A head-tail adaptor protein presents a surface of strands bordered by a helix, where greasy side chains lie among polar and charged ones. A nanobody binding here must shield the first kind from water without stranding the others. All structures and binding effects below are predictions from modelled interfaces, not measurements.

Target: MKIAPLNQRVLFKKRVITQDDIGNETSQFTNLFSRWASVNQANSDEIFEVGQTKRKLQLIVTLRYDSEVASLDTTNTQLIFQGKSFNILSIDHVFFEKKMVKCRVEEEP

Starting nanobody: QVQLVESGGALVQPGGSLRLSCAASGFTFRLYYMRWYRQAPGKEREWVAGMLGGGSYISYEDSVKGRFTISRDDARNTVYLQMNSLKPEDTAVYYCNVLIDEEYWGQGTQVTVSS

Predicted starting complex, target first:
């Protein structure tokens, strides 16, 4: 058994919209689950183009196949990696008969 | 001091129904995503269903969709799993789970589906 080159922890959070006791809507993120993952940059242009400023950092987050992650509705869902928040752009779990799940994520401002 | 206590597991016939309960304490229950997992003999623990407070997000593993229903009573700090049309493959220890600062698990409740 081989260990992946990077052993990184990622946390999935979901935005919850609630009303307080006086009827005001509030929004907060609550934890769903966390996973061990391999994290790689998806957009090499951001590595070389620091001065080009408009592209947000994108990452590919790779996990073992996990039916909970694969079933995740990404609406209002964030991935947290090293304290930074990322929007989830897509989840792909087709590779090698459901052996891996890949999430493409994009840095939030 | 987070505690999760599952109950309601039993021996039932195929096609039968059970309702599991998980009583929670030690945290603000209504703010958290509660999950059910199960573990069959010789298998890894697998996720079954999850539900946010207020019911804003509910998710099921494919093999239980249409048969199992997760629900919760935030006033009683309890999450439920209604299991209908039970099959021998549903035989497992069922656990509830929550992620706060770390993952917390109950002790589990045994469900056995057998004639």
């Amino acid at each position: 058994m081989k260990i992946a080159p990077l052993n990184q922890r990622v946390l999935f959070k979901k935005r919850v919209i609630t009303q307080d006791d006086i009827g005001n809507e509030t929004s907060q993120f609550t934890n769903l689950f966390s996973r061990w993952a391999s994290v790689n940059q998806a957009n090499s242009d951001e590595i070389f183009e620091v001065g080009q400023t408009k592209r947000k950092l994108q990452l590919i987050v790779t996990l073992r196949y996990d039916s909970e992650v694969a079933s995740l509705d990404t609406t209002n869902t964030q991935l947290i990696f090293q304290g930074k928040s990322f929007n989830i752009l897509s989840i792909d779990h087709v590779f090698f008969e459901k052996k891996m799940v890949k999430c493409r994520v994009e840095e939030e401002p | 001091q987070v505690q999760l206590v599952e109950s309601g597991g039993a021996l039932v016939q195929p096609g039968g129904s059970l309702r599991l309960s998980c009583a929670a304490s030690g945290f603000t229950f209504r703010l958290y995503y509660m999950r059910w997992y199960r573990q069959a003999p010789g298998k890894e623990r697998e996720w079954v269903a999850g539900m946010l407070g207020g019911g804003s997000y509910i998710s099921y593993e494919d093999s239980v969709k249409g048969r199992f229903t997760i629900s919760r009573d935030d006033a009683r700090n309890t999450v439920y799993l209604q299991m209908n049309s039970l099959k021998p493959e549903d035989t497992a220890v069922y656990y509830c789970n929550v992620l706060i600062d770390e993952e917390y698990w109950g002790q589990g409740t045994q469900v056995t589906v057998s004639s």

Numbering runs sequentially along each chain, without an antibody scheme. Residues belong to the binder unless marked as the target's. Each variant is built on the running best, initially the starting nanobody, and compared with it.

Problem. How does p.Leu31Ile + p.Leu99Phe alter predicted recognition of the target?

Solution. Recognition improves greatly, making this the running best. In CDR1, Ile31 keeps leucine's backbone hydrogen bond to target Thr30. In CDR3, Leu99 lay against target Asn31 and Phe33; the phenylalanine ring also reaches target Leu11 and Ser34. Binder Tyr33 now meets target Phe33 too. Broader burial may help, but neither substitution is tested alone.

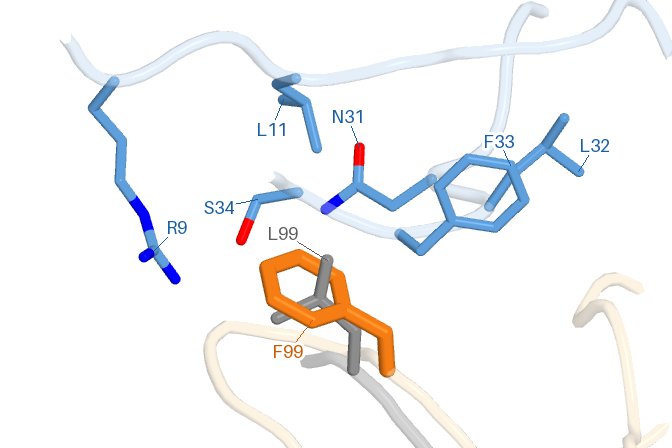
p.Leu99Phe near target Leu11, Asn31, Phe33 and Ser34, with the old side chain gray, the new orange and target residues blue. Each close-up shows one of several predicted models, with close polar atoms joined by dashes; the text follows the consensus of the predictions, so the two can differ.

Problem. Say what p.Gly53Ser + p.Ser56Leu + p.Phe99Leu does to the modelled interaction.

Solution. It loosens sharply, and no reliable binding arrangement emerges. In CDR2, Gly53 and Ser56 only grazed target Val16 and Arg15, respectively, whereas Phe99 was well packed. Either CDR2 crowding or the missing ring could be responsible.

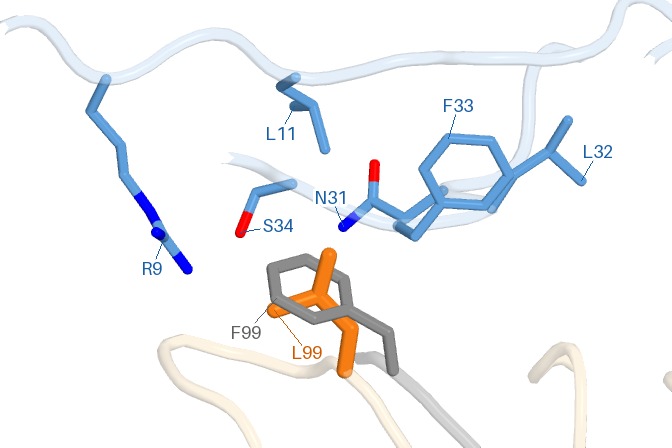
p.Phe99Leu near target Leu11, Asn31 and Phe33.

Problem. Would a p.Arg30Gln + p.Ile31His + p.Gly54Leu variant be expected to lose grip?

Solution. Yes, considerably. His31 loses the backbone bond to target Thr30, and neighbouring Gln30 gives up arginine's faint contacts. Leu54 adds bulk to CDR2 yet merely brushes target Val16 and Thr18. Arg35 also stops packing against target Glu68, suggesting a wider shift.

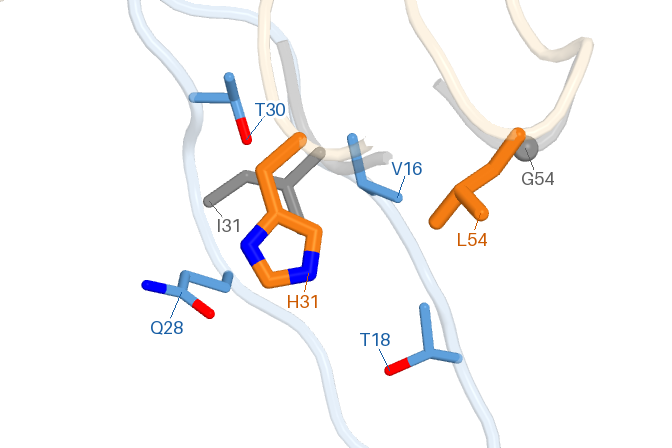
p.Ile31His + p.Gly54Leu near target Val16, Thr18 and Thr30.

Problem. Up, down or flat: where does p.Ile31Arg + p.Leu52Ile + p.Ser56Asp send predicted binding?

Solution. Down. Arg31 retains the backbone bond, and CDR2's Ile52 adds target Thr30 to leucine's contacts with target Lys14 and Val16. Tyr33 gains a hydrogen bond to target Glu68, but Asp56 finds no stable partner and Tyr57 leaves target Leu72. These mixed changes do not clearly explain the decline.

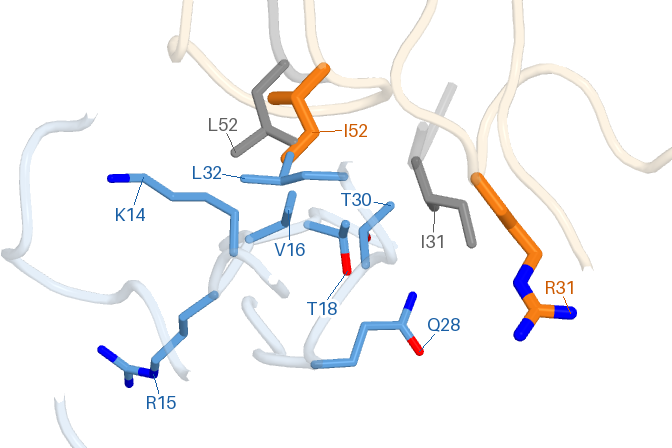
p.Leu52Ile + p.Ile31Arg near target Lys14, Val16 and Thr30.

Problem. Tell me what p.Tyr33His + p.Tyr57Ser does to predicted affinity.

Solution. It lowers it. In CDR1, His33 keeps target Leu32, trades target Phe33 for Lys14, and hydrogen-bonds to target Thr30. In CDR2, Ser57 loses tyrosine's hold on target Lys14, Leu72 and Asp73, while Trp47 and Leu52 also shed packing. New polar contacts apparently cannot repay the lost surface.

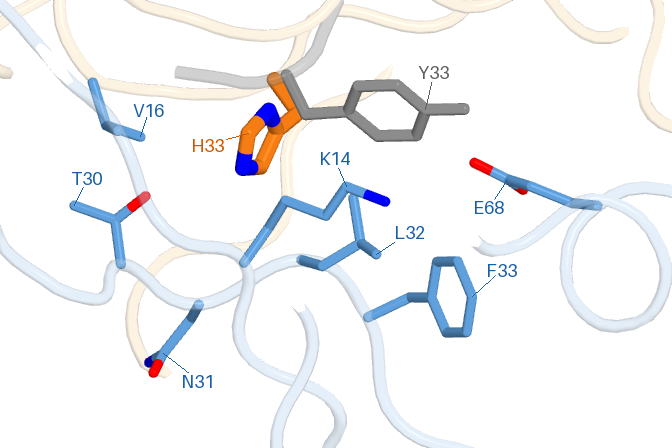
p.Tyr33His near target Lys14, Thr30, Leu32 and Phe33.

Problem. How does the model's recognition of the target change with p.Arg35Trp + p.Tyr57His?

Solution. It worsens greatly, leaving the docking uncertain. Arg35, in CDR1, formed a salt bridge with target Glu68 that neutral tryptophan cannot reproduce. Histidine offers a smaller, more polar ring where Tyr57 packed. Either loss could matter.

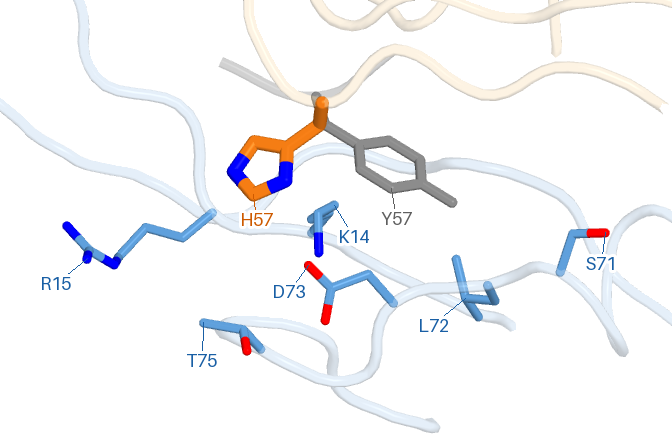
p.Tyr57His, laid onto the earlier design's pose, near target Lys14, Leu72 and Asp73.

Problem. Say what p.Ile31Asp + p.Tyr57Met + p.Glu103His does to the predicted interaction.

Solution. It loosens severely, with no trustworthy complex. Aspartate brings charge to the position bonded to target Thr30, and flexible methionine replaces a flat packing ring. Glu103, in CDR3, had no lasting contact, so the other substitutions are likelier suspects.

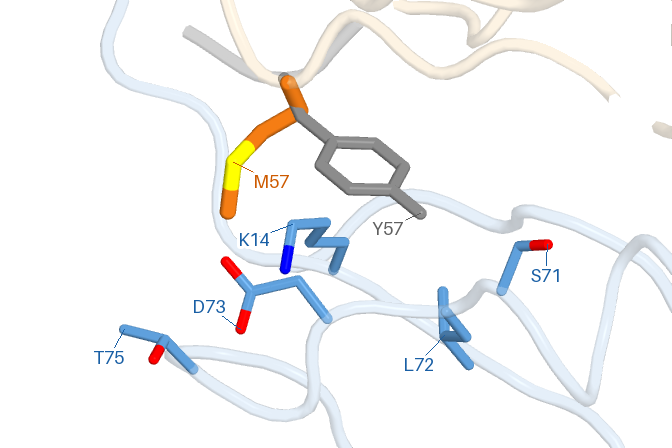
p.Tyr57Met, laid onto the earlier design's pose, near target Lys14, Leu72 and Asp73.

Problem. If p.Ile31Glu + p.Tyr33Leu + p.Glu103Ser were made, would its modelled grip slip?

Solution. Yes, by a wide margin, and its placement is uncertain. Position 31 again turns acidic, and the ring resting on target Leu32 and Phe33 disappears. Leucine is greasy but may be the wrong shape, although the accompanying substitutions prevent a firm conclusion.

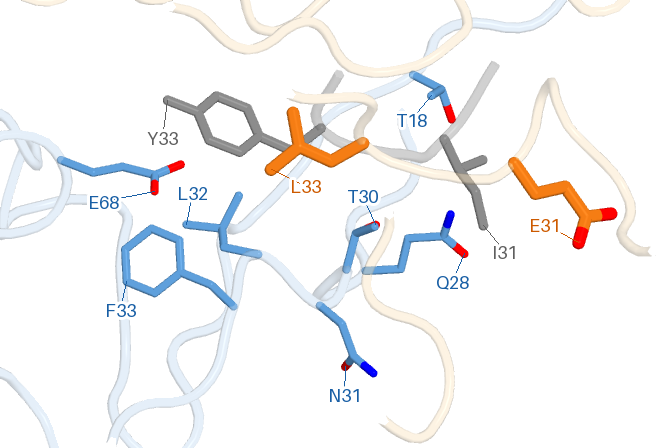
p.Tyr33Leu + p.Ile31Glu near target Thr30, Leu32 and Phe33.

Problem. Answer up, down or flat: how does p.Tyr33Lys + p.Leu52Met affect computed binding?

Solution. Far down, without a dependable structure. Lysine puts a charge where tyrosine covered hydrophobic target residues, which is probably costly. Methionine may also fit target Lys14 and Val16 less snugly than branched Leu52.

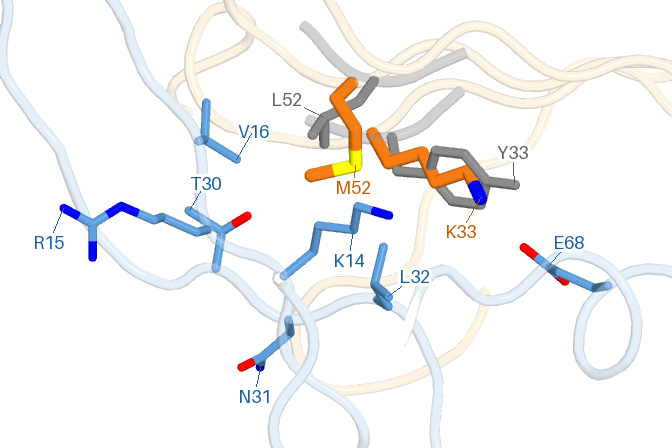
p.Leu52Met + p.Tyr33Lys near target Lys14, Val16 and Leu32.

Problem. What does p.Tyr33Arg + p.Phe99Ala do to expected affinity?

Solution. It lowers it greatly, and the model cannot place the binder convincingly. Both replaced rings lay against target Phe33. A charged arginine and a tiny alanine plausibly leave that patch poorly covered.

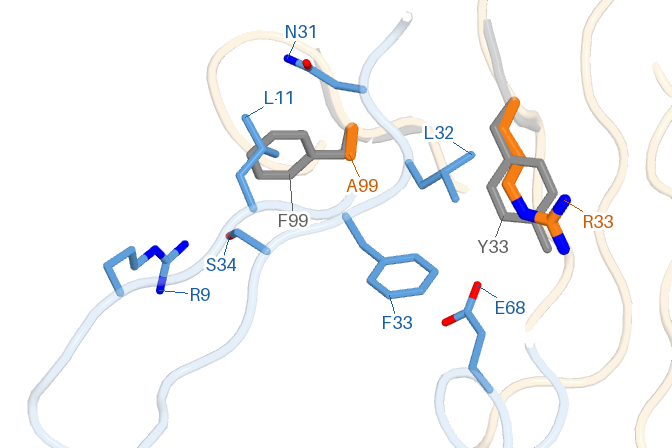
p.Phe99Ala + p.Tyr33Arg, laid onto the earlier design's pose, near target Leu32 and Phe33.

Problem. How does p.Arg30Tyr + p.Tyr57Leu alter predicted recognition?

Solution. Recognition worsens markedly, with no settled binding mode. Arg30 only skimmed target Thr18 and Gln19, while Tyr57 packed on target Lys14, Leu72 and Asp73. As with methionine, greasiness alone at 57 may be insufficient, though Tyr30 could share the blame.

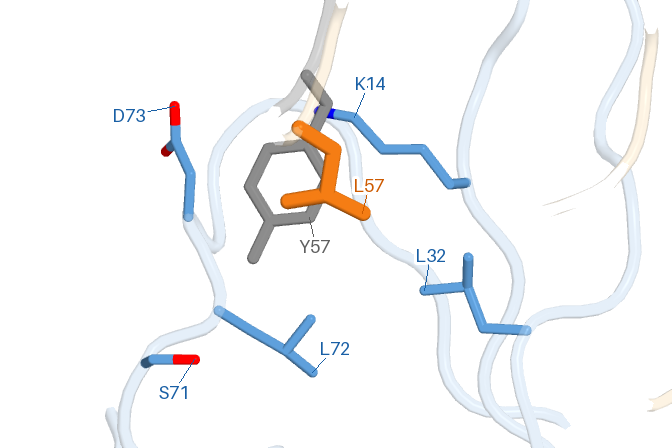
p.Tyr57Leu near target Lys14, Leu72 and Asp73.

Problem. Say what p.Tyr57Phe + p.Ser59Thr does to the computed interaction.

Solution. It tightens it, and the variant becomes the running best. Without the hydroxyl, Phe57 leaves target Asp73, keeps target Lys14 and Leu72, and gains target Leu32 and Ser71. Nearby in CDR2, Thr59 packs against target Ser71, which serine scarcely reached. Ile31 gains target Val16 and Gln28. Tyr33 hydrogen-bonds to target Glu68 as framework Tyr37 stops doing so, and Arg35 loses some packing. A closer nonpolar fit probably outweighs these losses.

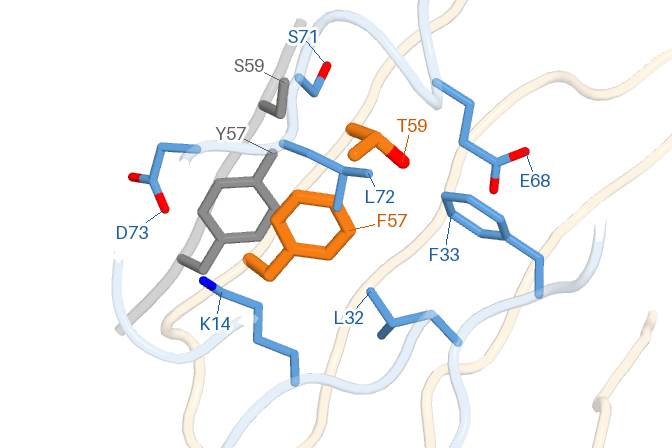
p.Tyr57Phe + p.Ser59Thr near target Lys14, Leu32, Ser71 and Leu72.

Problem. Would p.Gly53Gln + p.Phe99Leu + p.Ile100Phe be predicted to lose grip?

Solution. No, its grip tightens, and it takes over as the running best. Gln53 hydrogen-bonds to the backbone of target Ile17, a bond glycine did not make. Leu99 gives up target Leu11 but retains target Asn31 and Phe33, and Phe100 preserves isoleucine's backbone bond to target Asn31. Phe57 now reaches target Phe33, Leu52 target Thr30, and Thr59 target Glu68. Credit cannot be divided, but a ring at 99 is evidently dispensable here.

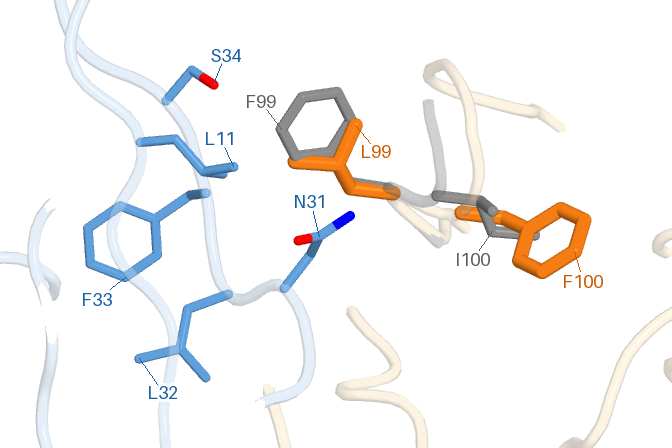
p.Phe99Leu + p.Ile100Phe near target Leu11, Asn31 and Phe33.

Problem. Up, down or flat: what does p.Ile31Leu + p.Gln53Ser + p.Thr59Ser do to predicted binding?

Solution. Steeply down. Leu31 keeps the backbone bond but swaps target Val16 for Gln28. Ser53 loses the bond to target Ile17, presumably being too short, and Ser59 only grazes target Glu68, where threonine packed. These modest changes may add up.

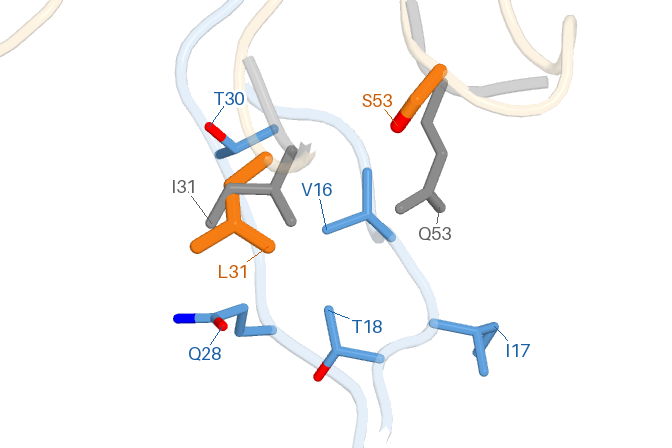
p.Ile31Leu + p.Gln53Ser near target Val16, Ile17 and Gln28.

Problem. Tell me what p.Tyr32Met + p.Arg35Phe does to modelled affinity.

Solution. It lowers it drastically, leaving no credible docking. Tyr32, in CDR1, hardly met target Thr30, whereas Arg35 paired with target Glu68. As with tryptophan, losing that salt bridge is the likelier cause, despite relieving the proximity to the target's own positive Arg35.

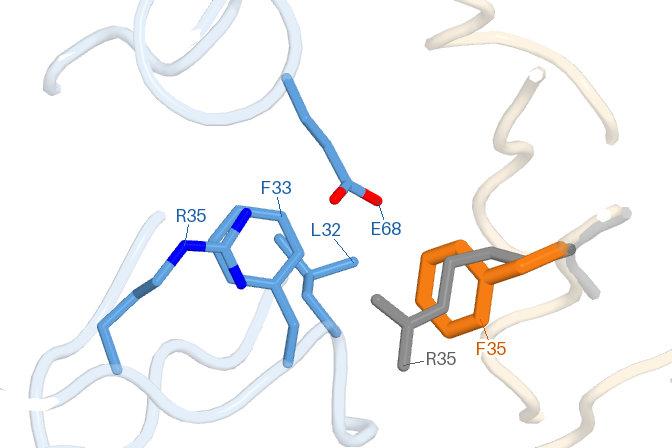
p.Arg35Phe, laid onto the earlier design's pose, near target Arg35 and Glu68.

Problem. How does p.Arg30Ala + p.Phe100Thr change predicted recognition?

Solution. Recognition is essentially unchanged, and the running best stands. Alanine forfeits only arginine's marginal contacts with target Ile17 and Thr18. Thr100 keeps the bond to target Asn31, suggesting that the backbone does the work at this position.

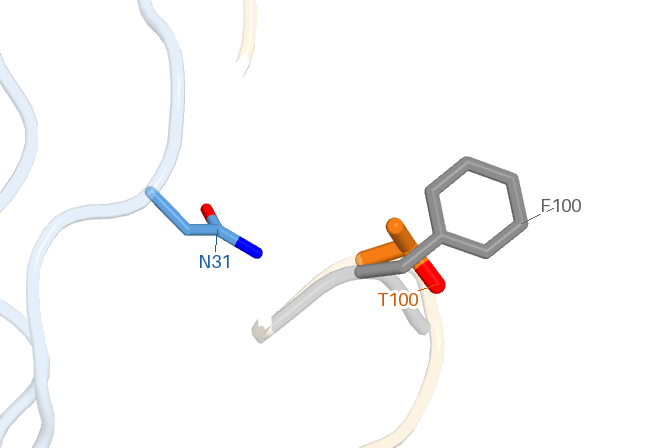
p.Phe100Thr beside target Asn31.

Problem. Say what p.Ile31Arg + p.Leu99Asn + p.Phe100Ile does to the modelled interaction.

Solution. It loosens it. The backbone bonds at 31 and 100 survive, but Arg31 trades target Val16 for Gln28. Asn99 hydrogen-bonds to target Asn31 while abandoning target Phe33. Phe57 also leaves that ring, and Gln53 loses its bond to target Ile17. Reduced hydrophobic cover probably contributes.

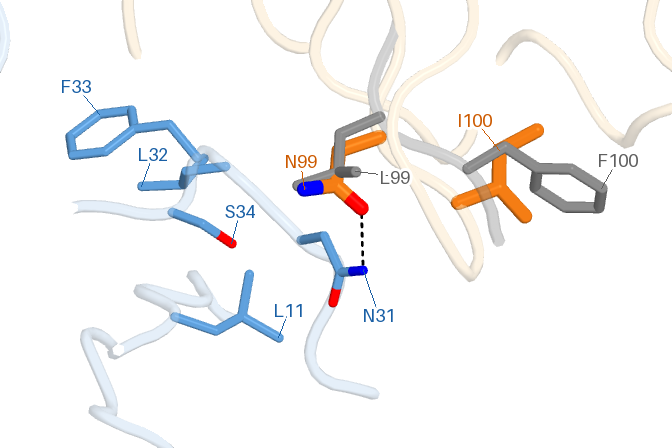
p.Leu99Asn + p.Phe100Ile near target Asn31 and Phe33.

The best design overall carries p.Leu31Ile + p.Gly53Gln + p.Tyr57Phe + p.Ser59Thr + p.Ile100Phe, with position 99 back at leucine. Its interface is confidently modelled, and it is predicted to bind far better than the start.

Final nanobody: QVQLVESGGALVQPGGSLRLSCAASGFTFRIYYMRWYRQAPGKEREWVAGMLQGGSFITYEDSVKGRFTISRDDARNTVYLQMNSLKPEDTAVYYCNVLFDEEYWGQGTQVTVSS

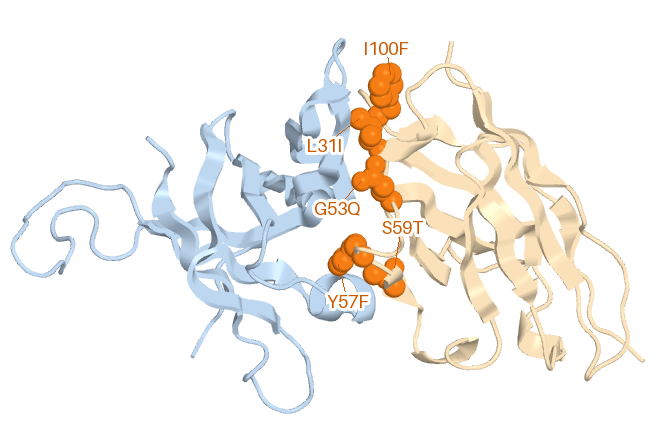
The final complex, with the target pale blue, the binder pale orange and side chains differing from the start as orange spheres.

The predictions favor covering the target's hydrophobic strand residues: Tyr33 and Phe57 against target Leu32 and Phe33, leucine or phenylalanine at 99 beside that same ring, and Ile31 and Leu52 against target Val16. Around this core, they favor Arg35, framework Trp47 and Tyr33 as polar partners for target Glu68, Thr59 packed against it, and Gln53 reaching the backbone of target Ile17. Positions 31 and 100 supply backbone bonds to target Thr30 and Asn31, with 100 tolerating varied side chains. Because the substitutions come in groups, the cautions are inferences: avoid charge at 31 or 33, small or polar residues at 99, serine at 53, and losing either the six-membered rings at 33 and 57 or the positive charge at 35.